# A nanobody against the CS domain of SGT1 homolog B

A single glutamate, held by the backbone of four consecutive binder residues, distinguished this site on the CS domain of Arabidopsis thaliana protein SGT1 homolog B. All structures and effects on binding described here came from computational prediction, not from experiment.

Target: KPMFRHEFYQKPEEAVVTIFAKKVPKENVTVEFGEQILSVVIDVAGEEAYHLQPRLFGKIIPEKCRFEVLSTKVEIRLAKAEIITWASLE

Starting nanobody: QWQLVESGGGLVQAGGSLRLSCTASGRAFSDYTMGWYRQTAGNEREWVAFILFLGGTVYADSVKGRFTISRDNAKNTVYLQMNSLKPEDTAVYYCARLRPGYIRRSGYGYWGQGTPVTVSS

Backbone model:
């Protein structure tokens, strides 16, 4: 069972991945953007680390990608390199 | 497909240092998050440190400031520099390629055979 679930939503220019991790400090979240890979580690104090690393359906522009750590979630915005509809996150 | 071989373990006095190495045989090493875990007798394996594919690092609280994980993608190798060692660091240390999703004690795709480290007082 995954510790956190995640969801995927997209616009023409952007794919958004949401990881439902509540009350995680920003310093406990590590995110890396490759040309077609997203990698996330969330360190949950006193429990475990959670890792998400999908091989993405399409290419992204790493320098335009960003993430935010919110009280109920980690929201990751992937800038698409091509304006195409992704059939799935991976 | 993948094999992971750890080396560099041994016996060291408290306060000492060791550098562990893990060489991977497998394709696309540079694409994977790698990690070190350790296991003491009678206990579950516990994570120590992860290194993401672009070099970002994550450490367990018990080793922060003392251990440094690094990687050399040209050599398909991950390192763990362990400084200021304590008797409680005594364990068998394992290198792992992490699976997406689950990285609890059983959440890795590939696993080395381990290198023992003993820290004596």
């Amino acid at each position: 069972k995954p510790m956190f679930r995640h969801e995927f939503y997209q616009k023409p220019e952007e794919a958004v991945v949401t990881i439902f991790a509540k009350k995680v400090p920003k310093e406990n979240v590590t995110v890396e953007f490759g040309e077609q890979i997203l990698s996330v580690v969330i360190d949950v104090a006193g429990e475990e680390a959670y890792h998400l690393q999908p091989r993405l359906f399409g290419k992204i522009i790493p320098e335009k990608c960003r993430f935010e750590v919110l009280s109920t979630k980690v929201e990751i915005r992937l800038a698409k390199a091509e304006i195409i509809t992704w059939a799935s996150l991976e | 497909q993948w094999q992971l071989v750890e080396s560099g373990g041994g016996l060291v006095q408290a306060g000492g240092s060791l550098r562990l190495s893990c060489t991977a045989s497998g394709r696309a090493f540079s694409d994977y998050t790698m990690g070190w875990y350790r296991q003491t007798a009678g206990n579950e394996r516990e994570w120590v440190a992860f290194i993401l594919f672009l070099g970002g690092t994550v450490y367990a609280d018990s080793v922060k400031g003392r251990f440094t994980i690094s990687r050399d993608n040209a050599k398909n190798t991950v390192y763990l520099q362990m400084n200021s060692l304590k008797p409680e660091d005594t364990a068998v240390y394992y290198c792992a390629r992490l699976r997406p999703g689950y990285i609890r004690r059983s959440g890795y795709g590939y696993w080395g055979q381990g290198t023992p480290v003993t820290v004596s007082s």

Numbering is sequential along each chain, not by antibody convention, and residues are the binder's unless assigned to the target. The glutamate was target E32, bonded by CDR2 residues F53 to G56. CDR1 met target I37, H51, Q53 and R55, while CDR3 lay along the target's E48–H51 strand.

## R105→Y/G107→R/Y108→N

Relative to the parent sequence, R105→Y/G107→R/Y108→N weakened the predicted association. In CDR3, Y105 reached target M3, and R107 formed a salt bridge with target E48 but approached the like-charged target K1. N108 made no lasting contact. The pose shifted, and G101 moved its backbone pairing from target H51 to Q53, perhaps a poorer register.

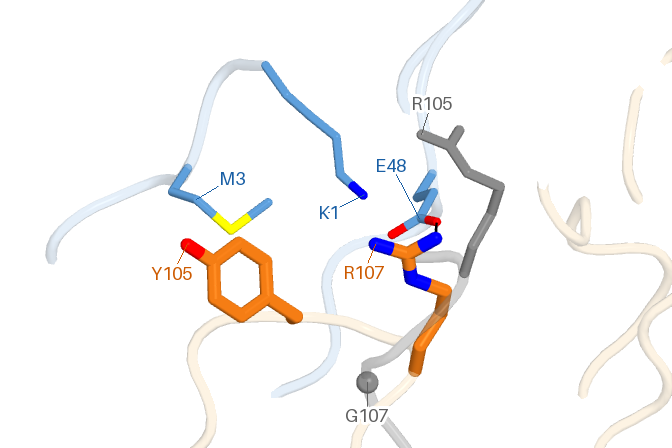
G107→R and R105→Y beside target K1, M3 and E48, with old side chains gray, new ones orange and target residues blue. Dashes in these pictures mark polar contacts in a single prediction; the discussion ignores those that don't recur across predictions.

## G107→R

G107→R alone was expected to leave affinity intact. Like the glycine, the arginine found no stable partner, so it was probably not enough to cause the previous loss. It was not kept.

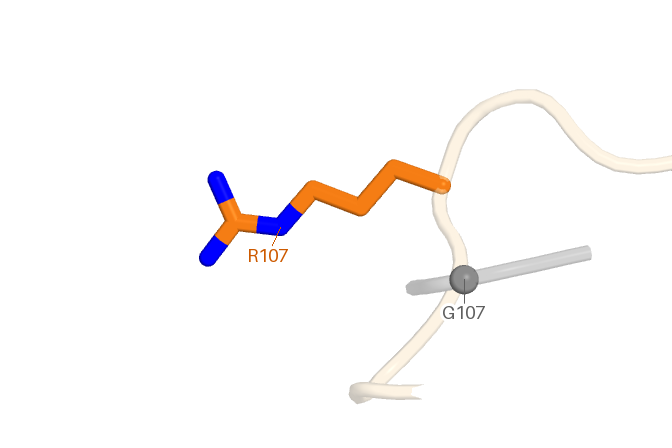
G107→R, with the old binder overlaid on the new pose.

## L54→S

Against the target, L54→S made for a far worse predicted binder. This CDR2 serine replaced leucine's packing against target E32 with a hydrogen bond, while G55 lost its backbone bond to that glutamate and L52 left target T30. A competing hydroxyl may have disturbed the loop's hold on the carboxylate.

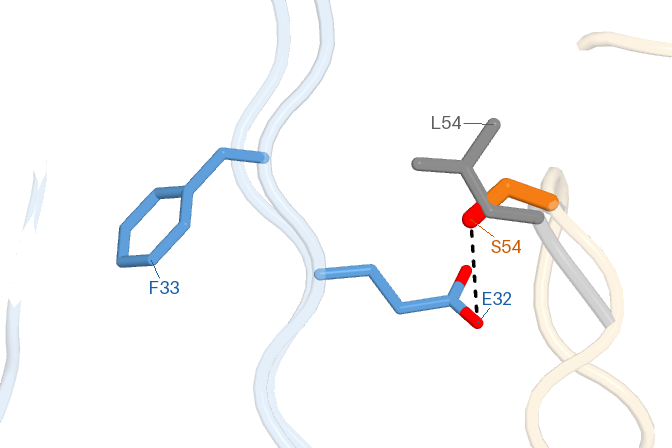
L54→S beside target E32 and F33.

## L54→G/L98→I/P100→T

The L54→G/L98→I/P100→T mutant was predicted to bind about as well as the parent sequence, which stayed. G54 kept the backbone bond to target E32, suggesting that leucine's bulk was not essential. In CDR3, two glancing contacts became firmer: I98 rested on target H51, and T100 met target L52 and bonded to the target's Q53 backbone. Losses elsewhere, including D31's salt bridge to target R55, may have offset this.

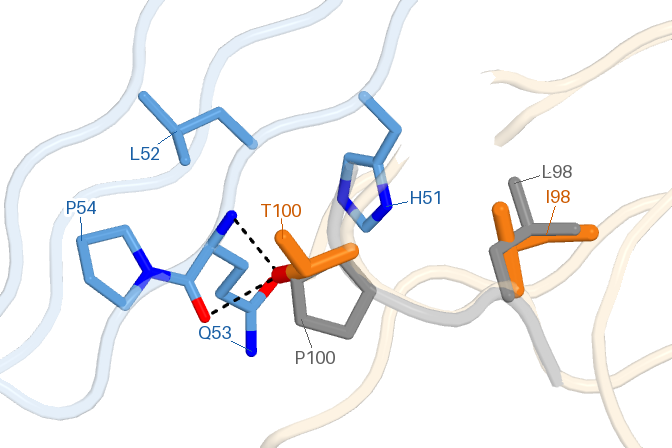
P100→T and L98→I beside target H51, L52, Q53 and P54.

## L54→G/V58→T/P100→T

Relative to the parent sequence, L54→G/V58→T/P100→T did not appreciably alter the modelled association and was set aside. In CDR2, T58 covered target V41 as the similarly shaped valine had. T100 now leaned on target Q53 without a hydrogen bond, and G101 lost its pairing with target H51.

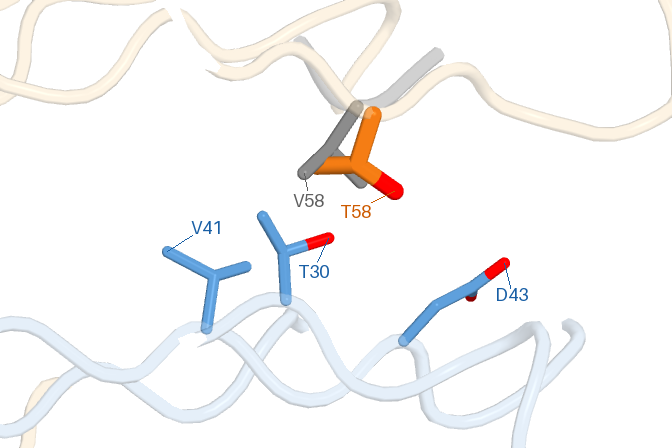
V58→T beside target T30, V41 and D43.

## P100→S

P100→S was expected to raise affinity, and this mutant became the parent sequence. Proline had only grazed target H51 and Q53, whereas serine lay against target L52 and bonded to the target's Q53 backbone. Framework W47 also gained contacts with target E47 and E48, though similar gains had appeared in neutral mutants. Proline cannot donate a hydrogen bond, so a small donor plausibly suited this exposed backbone. Threonine had once made the same contacts without net benefit, but alongside other substitutions.

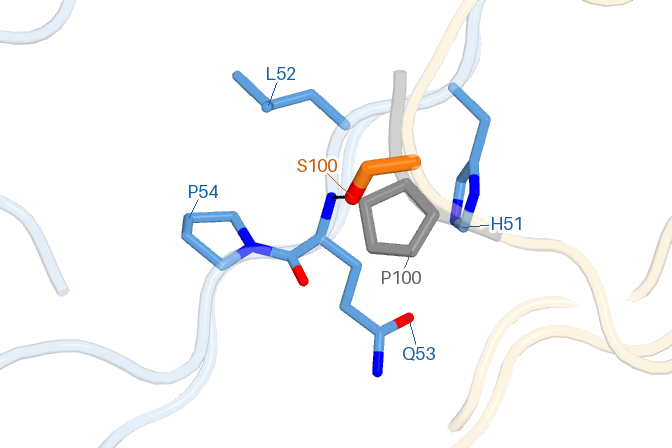
P100→S beside target H51, L52, Q53 and P54.

## L54→G/R105→S/G107→N

Against the target, L54→G/R105→S/G107→N made for an essentially unchanged binder in the prediction and was not adopted. G54 again preserved the bond to target E32, which needs no side chain. CDR3 positions 105 and 107 had no lasting contact before or after.

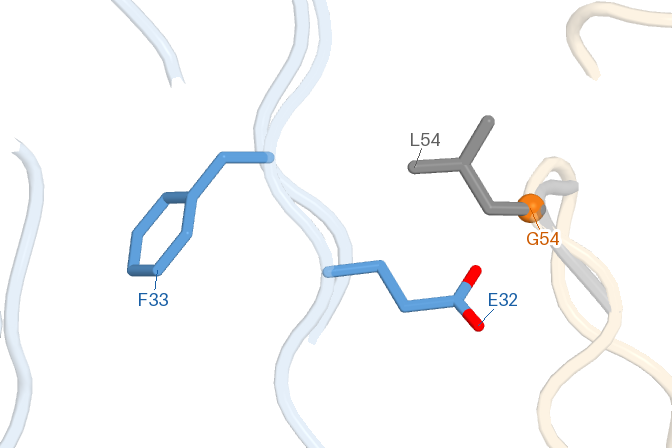
L54→G beside target E32 and F33.

## A28→T/L54→G/S100→D

The A28→T/L54→G/S100→D mutant was predicted to bind worse. D100 still bonded to the target's Q53 backbone, but left target L52 and brought negative charge near target E90. Repulsion was a plausible cause, since CDR1 position 28 stayed off the interface and G54 had been tolerated in other combinations, but the aspartate was never tested alone.

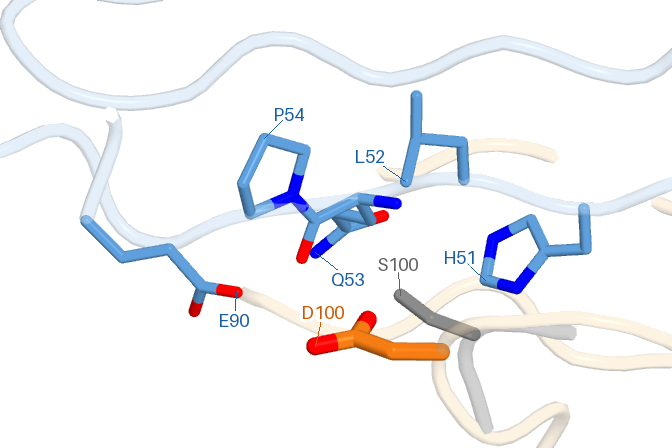
S100→D beside target L52, Q53 and E90.

## F53→Q/V58→H/Y102→V

Relative to the parent sequence, F53→Q/V58→H/Y102→V greatly weakened the computed association. F53 had spread across target E32, F33, G34, I37 and S39; glutamine instead bonded to target S39 and Q53. In CDR3, V102 gave up tyrosine's contacts with target P2, M3 and E48. H58 gained hydrogen bonds to target N28, T30 and D43, but new polar contacts apparently could not replace the two aromatic surfaces.

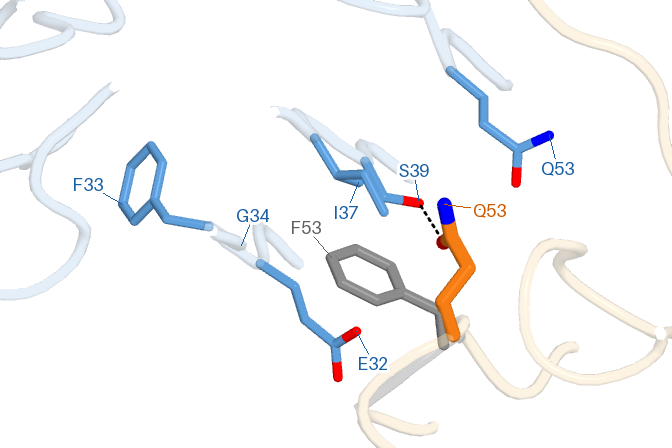
F53→Q beside target E32, G34, I37, S39 and Q53.

## R105→I

R105→I was expected to leave affinity much as it was, and was not retained. Neither side chain engaged the target steadily, which probably explained why exchanging a charge for a hydrocarbon mattered little.

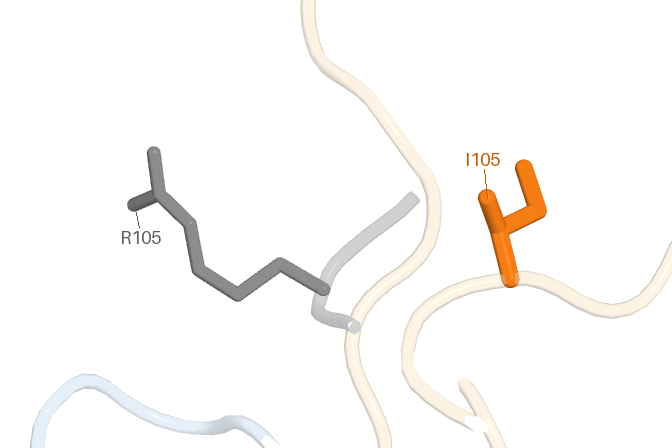
R105→I, with the old binder overlaid on the new pose.

## L54→G/S100→Y/R105→T

Against the target, L54→G/S100→Y/R105→T made for a far worse predicted binder. The nanobody could not be placed reliably, so no contacts were available to explain the result. Positions 54 and 105 had tolerated some changes, making crowding by the large Y100 a reasonable guess.

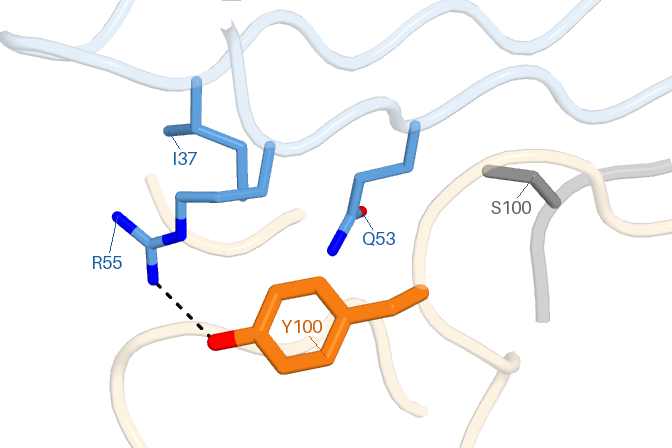
S100→Y near target I37, Q53 and R55, with the old binder overlaid on the new pose.

## D31→E/L98→I/R99→E

The D31→E/L98→I/R99→E mutant was predicted to bind better and became the parent sequence. In CDR1, the longer E31 preserved aspartate's contacts with target I37 and Q53 and its salt bridge to target R55. In CDR3, I98 still touched target H51, and E99 kept a backbone bond to it. These unchanged contacts neither explained the gain nor singled out a substitution.

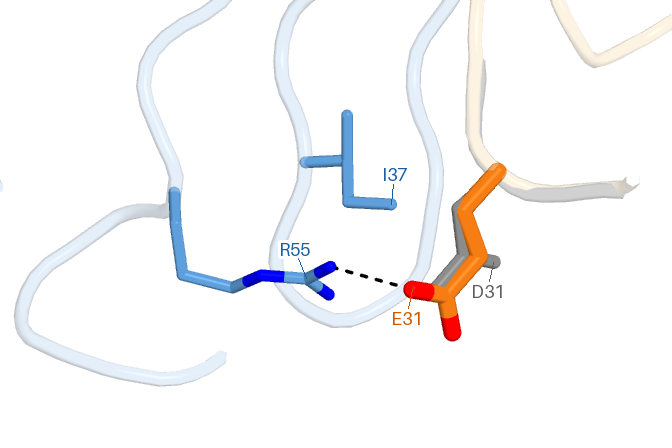
D31→E beside target I37 and R55.

## R104→D

Relative to the parent sequence, R104→D sharply weakened the predicted association. This CDR3 arginine had lain against target E48 in a salt bridge, and aspartate set two negative charges together. Repulsion probably unsettled the wider interface, where L52 lost touch with target T30 and S39.

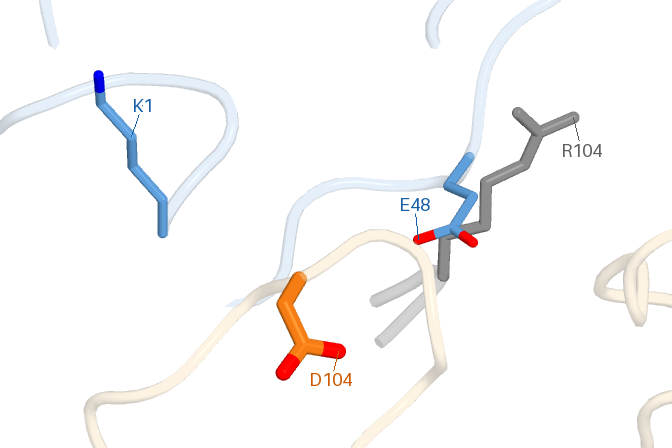
R104→D near target K1 and E48, with the old binder overlaid on the new pose.

## E31→L/G56→V/I103→F

E31→L/G56→V/I103→F was expected to lower affinity severely. L31 lost the salt bridge to target R55 and the contact with target I37, while V56 added bulk against target T30 and E32. In CDR3, F103 reached target P2, M3 and Y50 but surrendered its backbone pairing with target A49. Extra hydrophobic contact seemed a poor exchange for these polar bonds, although no substitution could be blamed individually.

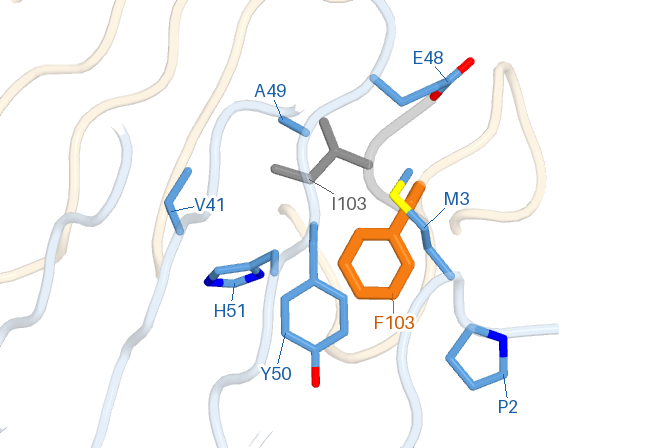
I103→F beside target P2, M3, A49, Y50 and H51.

## F50→L/R105→S/Y108→N

Against the target, F50→L/R105→S/Y108→N made for a better predicted binder and was kept. In CDR2, F50 had rested on target A49, and the smaller leucine settled on target V41. Framework D61 no longer sat near the like-charged target D43. Positions 105 and 108 stayed off the interface, so repacking around L50 was a plausible but unproven cause.

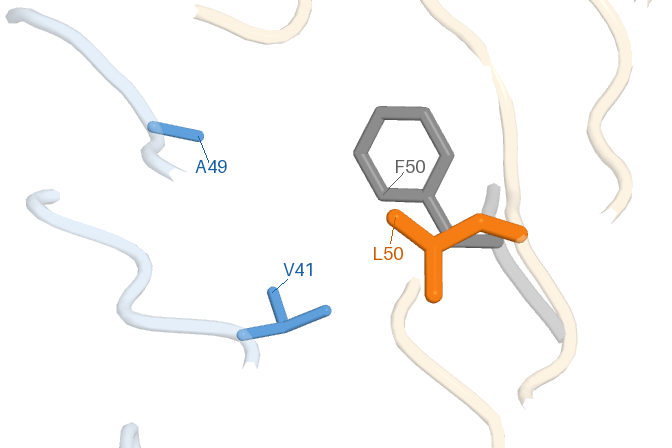
F50→L beside target V41 and A49.

## The resulting design

This last mutant was the best overall, with a confidently modelled interface and far better predicted binding than the start. It carried D31→E/F50→L/L98→I/R99→E/P100→S/R105→S/Y108→N.

Final nanobody: QWQLVESGGGLVQAGGSLRLSCTASGRAFSEYTMGWYRQTAGNEREWVALILFLGGTVYADSVKGRFTISRDNAKNTVYLQMNSLKPEDTAVYYCARIESGYIRSSGNGYWGQGTPVTVSS

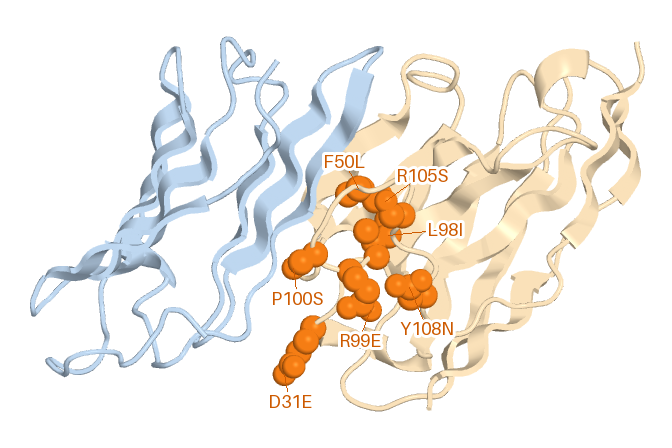
The final complex, with the target pale blue, the binder pale orange and side chains changed from the start as orange spheres.

## What the target wanted

The predictions favored a CDR2 backbone wrapped around target E32, an aromatic F53 over target G34 and I37, and aliphatic L50, L52 and V58 around target V41. In CDR1, they were consistent with an acidic residue at 31 and a hydroxyl at 33 bonding to target S39, H51 and Q53. In CDR3, they favored a small hydrogen-bond donor at 100, with G101 and I103 paired to the target's H51 and A49 backbone and an aromatic Y102 between them. Positions 105, 107 and 108 carried little of the interface.

The clearest things to avoid were serine at 54 and negative charge at 104. Combined substitutions also argued, less directly, against acidic or bulky residues at 100, removing the rings at 53 and 102, and trading polar bonds for hydrophobic bulk.